The target is a DUF2835 family protein, or possibly one domain of it.

Target sequence: MPSLSLTLNLSPETLHRLYREPVQVVHAVADDGRRVQFPVSAIRPYITRDGVKGRFELVFSDSFRLLELRRLG

Starting minibinder sequence: MPPTEEDVERLIEEFIRHNPELKGYVYPAKTAEEAIRFFEERLREFVAEGRISEEERRRKVRNLRRLARRLGLI

Predicted starting complex, target first:
């Protein structure tokens, strides 16, 4: 299964705006420099009072359907 | 002037806004051409799955390229 590693540093204010937006996607830069967009629903398990912070693995199918966001650290 | 990565993000966001069934996908793209290719592949899969017609796919691809031109990306 294809995957990309990335770092997220989303403030609580940014999360509030993302959940209010009609599209509800996260924009991030993967470790290899590619920009990615993926659904906000993927970060929901990782939301704390400080937002979403850490390193993650974005796992998707060969057809680019989102499968999972996994915490790495 | 070459397009920026922010312009590619806007292309993806705007197209998903008008085609919300594309929201559940990951779009790893550095260029507008890459983003367009990813969307075109998803739309071909939708036709193969019977979710949209070939005529509908062609219309969506035309709209995607029109949006990209409006944003100055092509």
């Amino acid at each position: 299964m294809p995957s990309l590693s990335l770092t997220l540093n989303l403030s609580p204010e940014t999360l509030h705006r993302l959940y209010r937006e009609p599209v509800q996607v996260v924009h991030a830069v993967a470790d290899d420099g590619r920009r990615v967009q993926f659904p906000v629903s993927a970060i929901r398990p990782y939301i704390t009072r400080d937002g979403v912070k850490g390193r993650f693995e974005l796992v998707f199918s060969d057809s680019f359907r989102l499968l999972e966001l996994r915490r790495l650290g | 002037m070459p397009p920026t990565e922010e312009d590619v993000e806007r292309l993806i966001e705007e197209f998903i806004r008008h085609n919300p069934e594309l929201k559940g996908y990951v779009y790893p793209a550095k260029t507008a051409e890459e983003a367009i290719r990813f969307f075109e592949e998803r739309l071909r899969e939708f036709v193969a799955e019977g979710r949209i017609s070939e005529e509908e796919r062609r219309r969506k691809v035309r709209n995607l390229r029109r949006l990209a031109r409006r944003l100055g990306l092509i």

All structures and outcomes below are computed predictions, not experimental measurements.

## Step 1

Tyr27Asp/Phe38Ala alters a binder loop residue whose backbone hydrogen-bonds to target Gln37 and a helix 3 residue that rests against target Phe64. The variant ranks worse than the starting design and has no reliably predicted placement. Removing both aromatic rings may weaken the nonpolar contact or the loop's support.

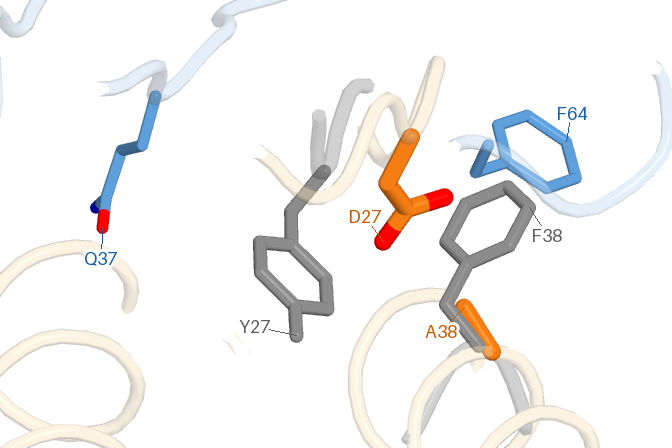
Tyr27Asp/Phe38Ala is overlaid on the earlier pose near target Gln37 and Phe64, with old side chains gray, new ones orange and target residues blue. Only one of the repeated predictions is pictured each time, with dashes for its possible hydrogen bonds; a bond that most other predictions lack is treated as absent in the text.

## Step 2

Glu5Met/Glu9Pro/Tyr25His replaces the binder's helix 1 glutamates that form salt bridges with target Arg35, and a loop tyrosine lying against target Phe64 and Arg65. The calculation disfavors it. The binding mode becomes uncertain, plausibly because both charges disappear and proline disrupts the helix.

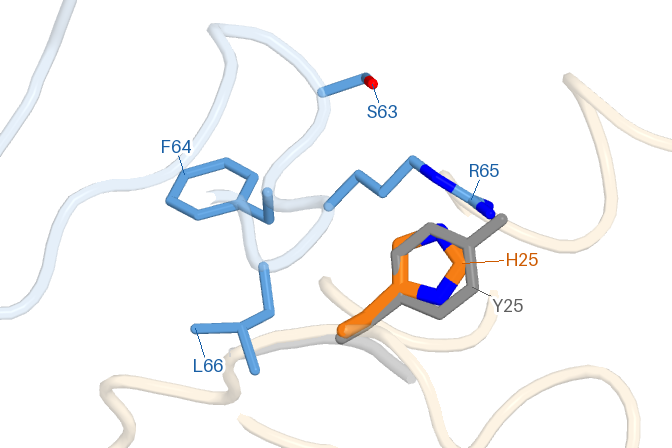
Tyr25His is shown with target Ser63, Phe64, Arg65 and Leu66.

## Step 3

In Glu9Ile/Glu41Lys, the first binder position contacts target His27 and Arg35, while the second, in helix 3, only grazes target Phe64. This pair ranks worse, and no dependable complex emerges. Isoleucine cannot form a salt bridge, and the added lysine may be unwelcome near an arginine-rich surface.

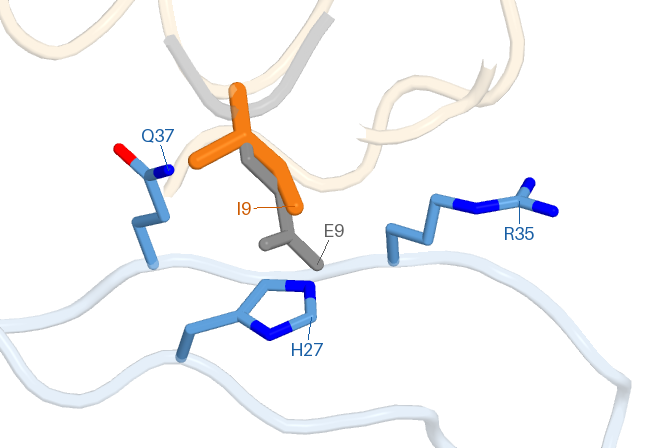
Glu9Ile is shown with target His27, Arg35 and Gln37.

## Step 4

Glu9Phe/Tyr25Gln changes the binder residues that meet target His27 and Arg35 at one site and Phe64 and Arg65 at the other. The result is disfavored, with the binder's position unresolved. Either the lost charge or the lost tyrosine ring could be responsible, and the starting design stays in place.

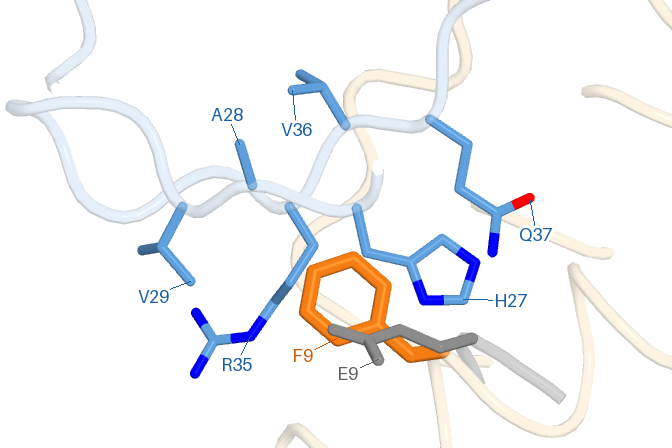
Glu9Phe is shown with target His27, Arg35, Val36 and Gln37.

## Step 5

Glu13Asn/Ala29Ser affects a binder helix 1 residue touching target His27 and a loop residue whose backbone pairs with target Arg35. The variant ranks better and becomes the best design so far. Asn13 adds a hydrogen bond to His27, and Ser29 retains the backbone pairing. Binder Ile12, Tyr27 and Pro28 gain contact with target His27, Gln37 and Arg34, respectively, suggesting a closer fit, although binder Glu9 lies less snugly against Arg35.

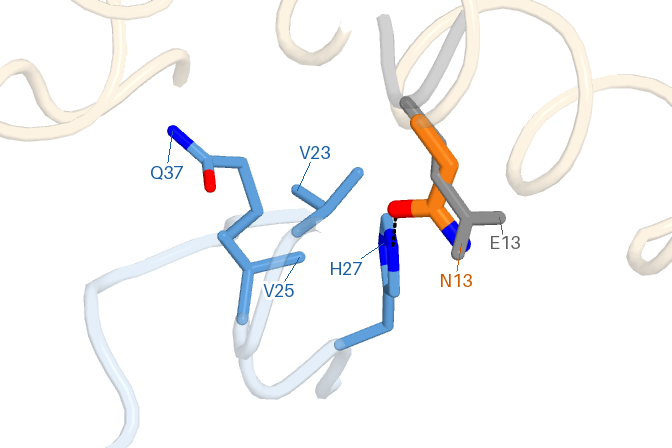
Glu13Asn is shown with target Val23, Val25, His27 and Gln37.

## Step 6

Next comes Asn13Lys/Lys23Ile/Pro28Val. Binder Asn13 hydrogen-bonds to target His27; Lys23, in helix 2, bonds to the target Val23 backbone and touches Gln24 and Pro39; and loop residue Pro28 meets target Leu4, Arg34 and Phe64. The calculation strongly favors the combination, which is carried forward.

Lys13 now leans on target Val25, Ile23 keeps the Pro39 contact, and Val28 additionally reaches target Val36. Better nonpolar packing may outweigh the lost hydrogen bonds and binder Ile12 contacts. Valine also suits an extended backbone beside a target strand, but no substitution can be credited alone.

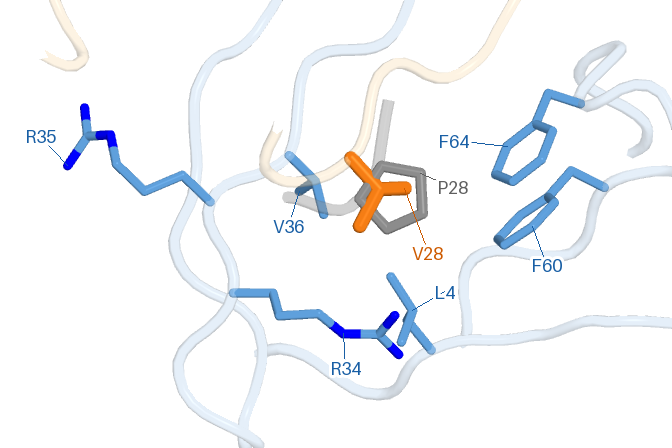
Pro28Val is shown with target Leu4, Arg34, Val36, Phe60 and Phe64.

## Step 7

Glu9Tyr/Tyr25Ile replaces a binder salt-bridge partner of target Arg35 and the ring beside target Phe64 and Arg65. It ranks far worse than the best design so far. Tyr9 touches target His27 and Arg35 and hydrogen-bonds to the Val36 backbone, Ile25 keeps the tyrosine's neighbors, and binder Glu49 gains a salt bridge with Arg65. These contacts apparently cannot replace the original charge and ring.

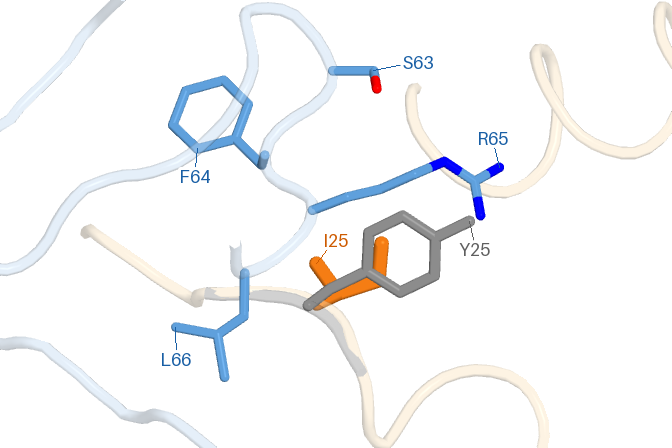
Tyr25Ile is shown with target Ser63, Phe64, Arg65 and Leu66.

## Step 8

Glu9Tyr/Lys13Ala/Tyr27Phe changes binder side chains that engage target Arg35, Val25 and Gln37, respectively. The calculation disfavors this set. Tyr9 sits against target His27 and Gln37 without a salt bridge, Ala13 only brushes target Val23, and Phe27 retains its backbone bond but no longer rests against Gln37. The losses may add up.

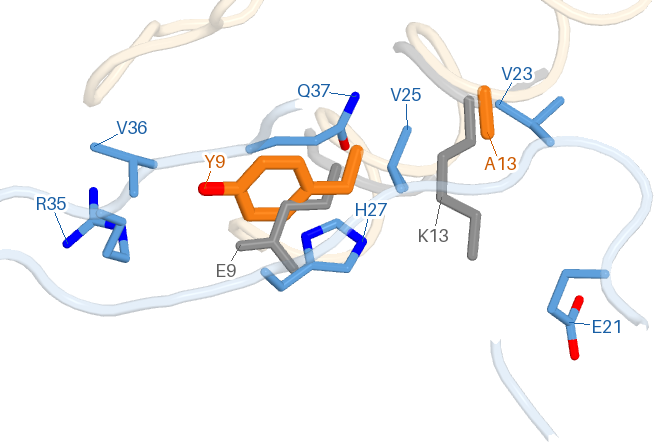
Glu9Tyr/Lys13Ala is shown with target Val23, Val25, His27, Arg35 and Gln37.

## Step 9

Ile16Phe/Gly24Trp involves binder Ile16, which touches target Val23 from helix 1, and Gly24, whose backbone bonds to target Leu66 from helix 2. The variant ranks far worse and yields no trustworthy pose. One or both large rings may crowd the interface.

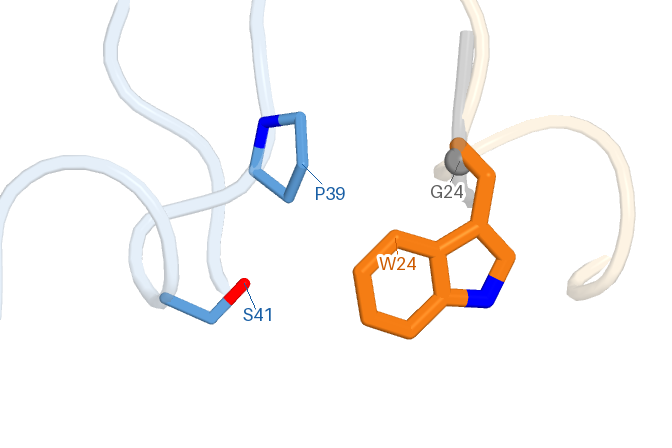
Gly24Trp is shown with target Pro39 and Ser41.

## Step 10

Tyr25Asn/Val28Ala alters the binder loop where Tyr25 meets target Phe64 and Arg65 and Val28 meets target Leu4, Arg34, Val36 and Phe64. The pair is strongly disfavored. Asn25 loses Arg65, Ala28 makes only glancing contacts, and the salt bridge from binder Glu9 to target Arg35 disappears. The smaller side chains probably leave this surface underfilled.

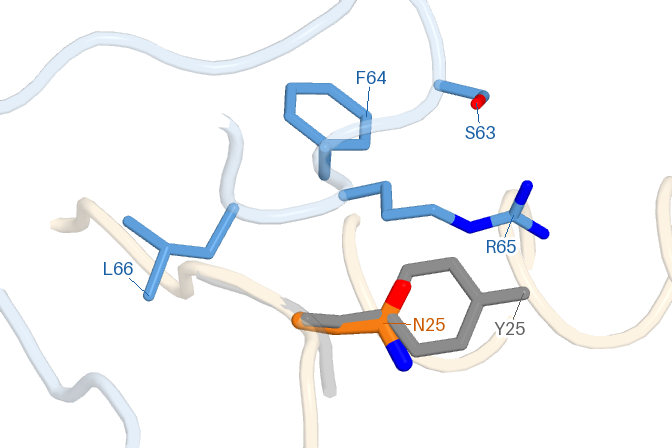
Tyr25Asn is shown with target Ser63, Phe64, Arg65 and Leu66.

## Step 11

Tyr25Glu/Ser29Ala/Arg42Ile again changes the binder ring beside target Phe64 and Arg65. Binder Ser29 touches target Arg34 and pairs with the Arg35 backbone, while Arg42, in helix 3, just reaches target Ser63. The design ranks far worse, with no credible docking arrangement. Placing a carboxylate against Phe64 is a plausible cost, even with Arg65 nearby.

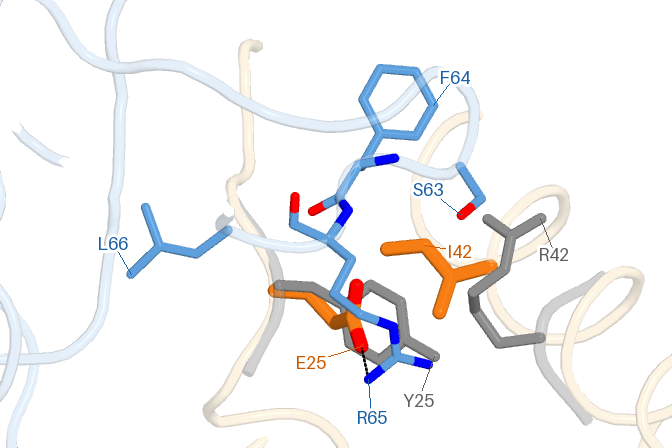
Tyr25Glu/Arg42Ile is shown with target Ser63, Phe64, Arg65 and Leu66.

## Step 12

Glu9Asn/Tyr27Lys replaces binder residues that form a salt bridge with target Arg35 and lie along target Gln37. The calculation strongly disfavors it. Asn9 keeps contact with target His27 and hydrogen-bonds to Gln37, while Lys27 preserves the tyrosine's contacts. The lost salt bridge and the more positive charge near the target's arginines may explain the decline.

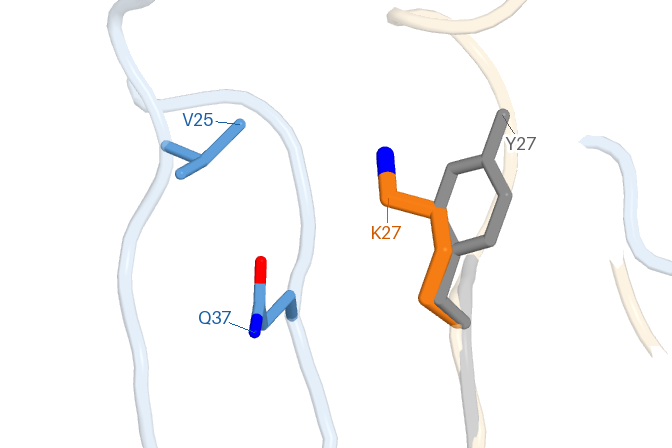
Tyr27Lys is shown with target Val25 and Gln37.

## Step 13

Tyr27Lys/Ser29Thr changes binder residues whose backbones pair with target Gln37 and Arg35. This variant also ranks far worse. Both backbone bonds survive, but Thr29 loses contact with target Arg34, and binder Lys13 approaches the like-charged target Arg17. Lys27 is shared with the previous step, which suggests, without proving, that it substitutes poorly for tyrosine.

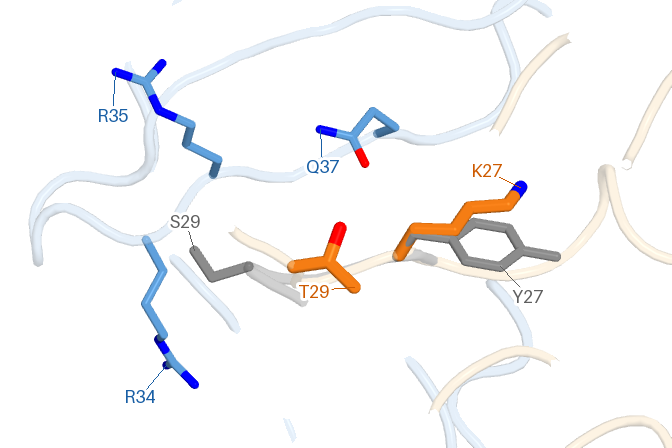
Tyr27Lys/Ser29Thr is shown with target Arg34, Arg35 and Gln37.

## Step 14

In Glu5Asp/Val26Phe, binder Glu5 is a salt-bridge partner of target Arg35. Loop residue Val26 nestles among target Leu58, Phe60 and Leu66 and bonds to the Phe64 backbone. The variant is strongly disfavored, and its placement is uncertain. Phenylalanine may be too bulky for this pocket, though the shorter aspartate could contribute.

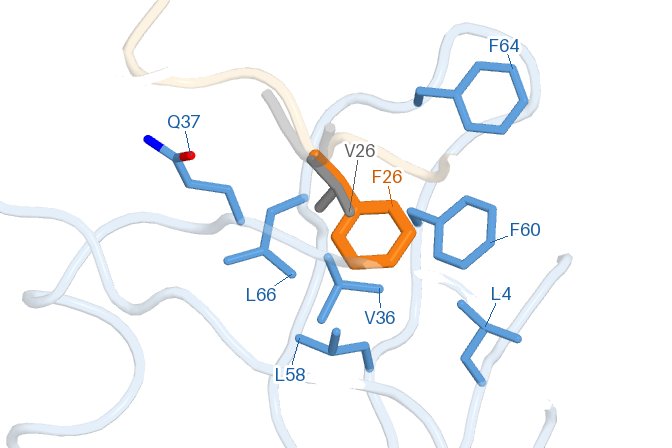
Val26Phe is shown with target Leu58, Phe60, Phe64 and Leu66.

## Step 15

Asp7Glu/Arg17Ala/Lys30Pro changes binder Arg17, which touches target Pro22 and Val23 from helix 1, along with helix 1 and loop positions lacking persistent target contact. It ranks better and becomes the best design so far. Ala17 only skims Val23, Glu7 and Pro30 make no lasting contact, and binder Val28 loses target Phe64. The contacts do not explain the gain; reduced positive charge or a stiffer loop might.

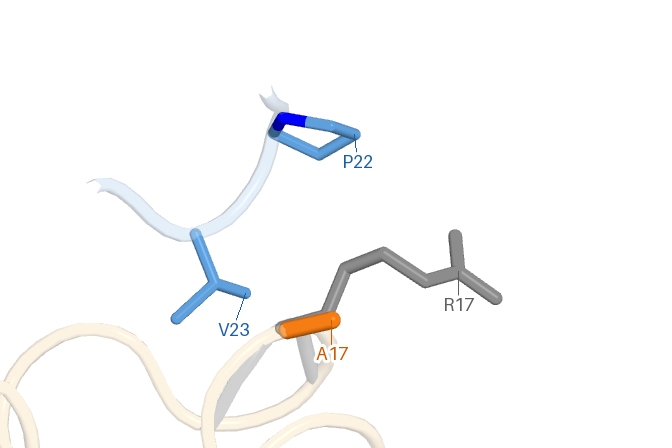
Arg17Ala is shown with target Pro22 and Val23.

## Step 16

Leu11Phe/Gly24Met combines a binder helix 1 position without steady target contact and the glycine bonded to the target Leu66 backbone. The calculation favors the pair, and both substitutions are kept. Met24 preserves that bond, Phe11 makes no regular target contact, and binder Val28 regains target Phe64. The benefit may come indirectly from a better-supported binder fold.

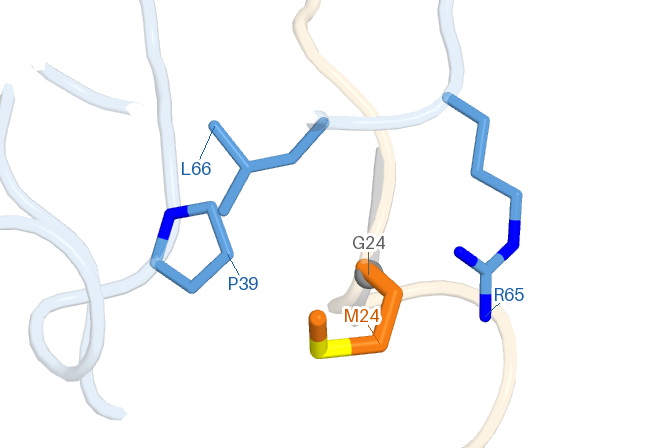
Gly24Met is shown with target Pro39, Arg65 and Leu66.

## Step 17

Glu5Gln/Val26Ile revisits the binder's Glu5 salt bridge with target Arg35 and the valine among target Leu58, Phe60 and Leu66. It ranks about the same and is not adopted. Gln5 still touches Arg35 without the salt bridge, while Ile26 extends its packing to target Phe38 and Phe64. Each change may be tolerated, or their effects may cancel.

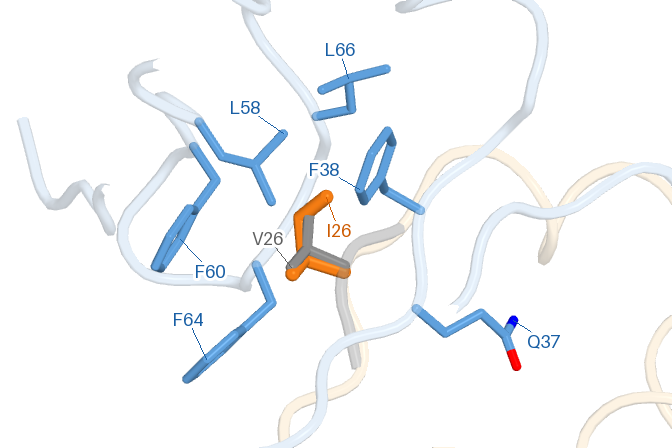
Val26Ile is shown with target Phe38, Leu58, Phe60, Phe64 and Leu66.

## Step 18

Met24Glu/Ser29Ala changes binder residues that pair with the backbones of target Leu66 and Arg35; the serine side chain also bonds to the Arg35 backbone. The ranking is essentially unchanged, so neither substitution is kept. Both backbone pairings persist, and Ala29 trades the serine's extra bond for contact with target Arg34. These positions appear to contribute mainly through their backbones.

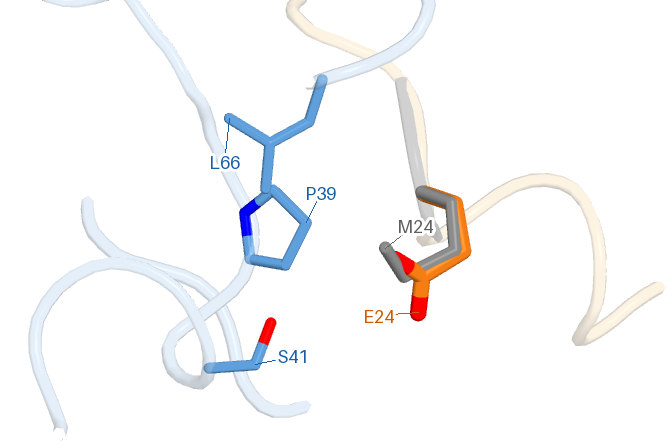
Met24Glu is shown with target Pro39, Ser41 and Leu66.

## Overall result and target preferences

The best design overall comes from step 16. It ranks far better than the start and has a confidently predicted interface. Its accumulated substitutions are Asp7Glu/Leu11Phe/Glu13Lys/Arg17Ala/Lys23Ile/Gly24Met/Pro28Val/Ala29Ser/Lys30Pro.

Final sequence: MPPTEEEVERFIKEFIAHNPELIMYVYVSPTAEEAIRFFEERLREFVAEGRISEEERRRKVRNLRRLARRLGLI

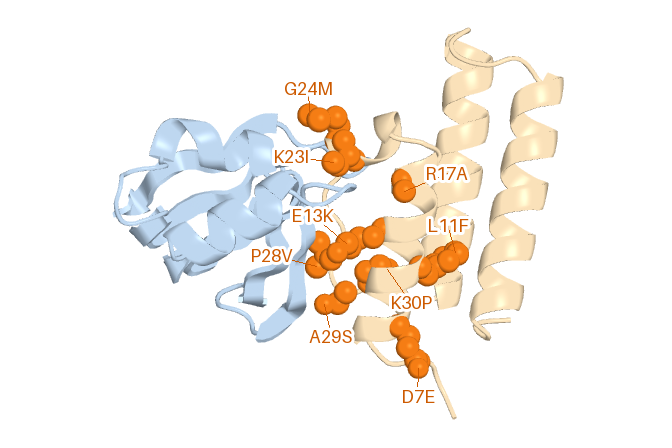
The final complex is shown with the target pale blue, the binder pale orange and side chains that differ from the start as orange spheres.

The predictions favor an extended binder segment in which positions 24, 26, 27 and 29 make backbone hydrogen bonds with target Leu66, Phe64, Gln37 and Arg35. Along it, they favor valine or isoleucine at 26 for the pocket around target Leu58 and Phe60, valine at 28 against target Leu4 and Val36, and tyrosines at 25 and 27. Binder Phe38 adds cover for target Phe64. Position 24 accepts methionine or glutamate, and position 29 serine or alanine.

On helix 1, the predictions favor glutamate at 9 facing target Arg35, while Glu5 appears more replaceable. Binder Lys13, Ile16 and Ile23 cover the target surface from Val23 to Val25.

Because substitutions always come in groups, the cautions are inferences. The predictions argue against replacing binder Glu9, Tyr25 or Tyr27, shrinking Val28, and introducing large rings at 16, 24 or 26.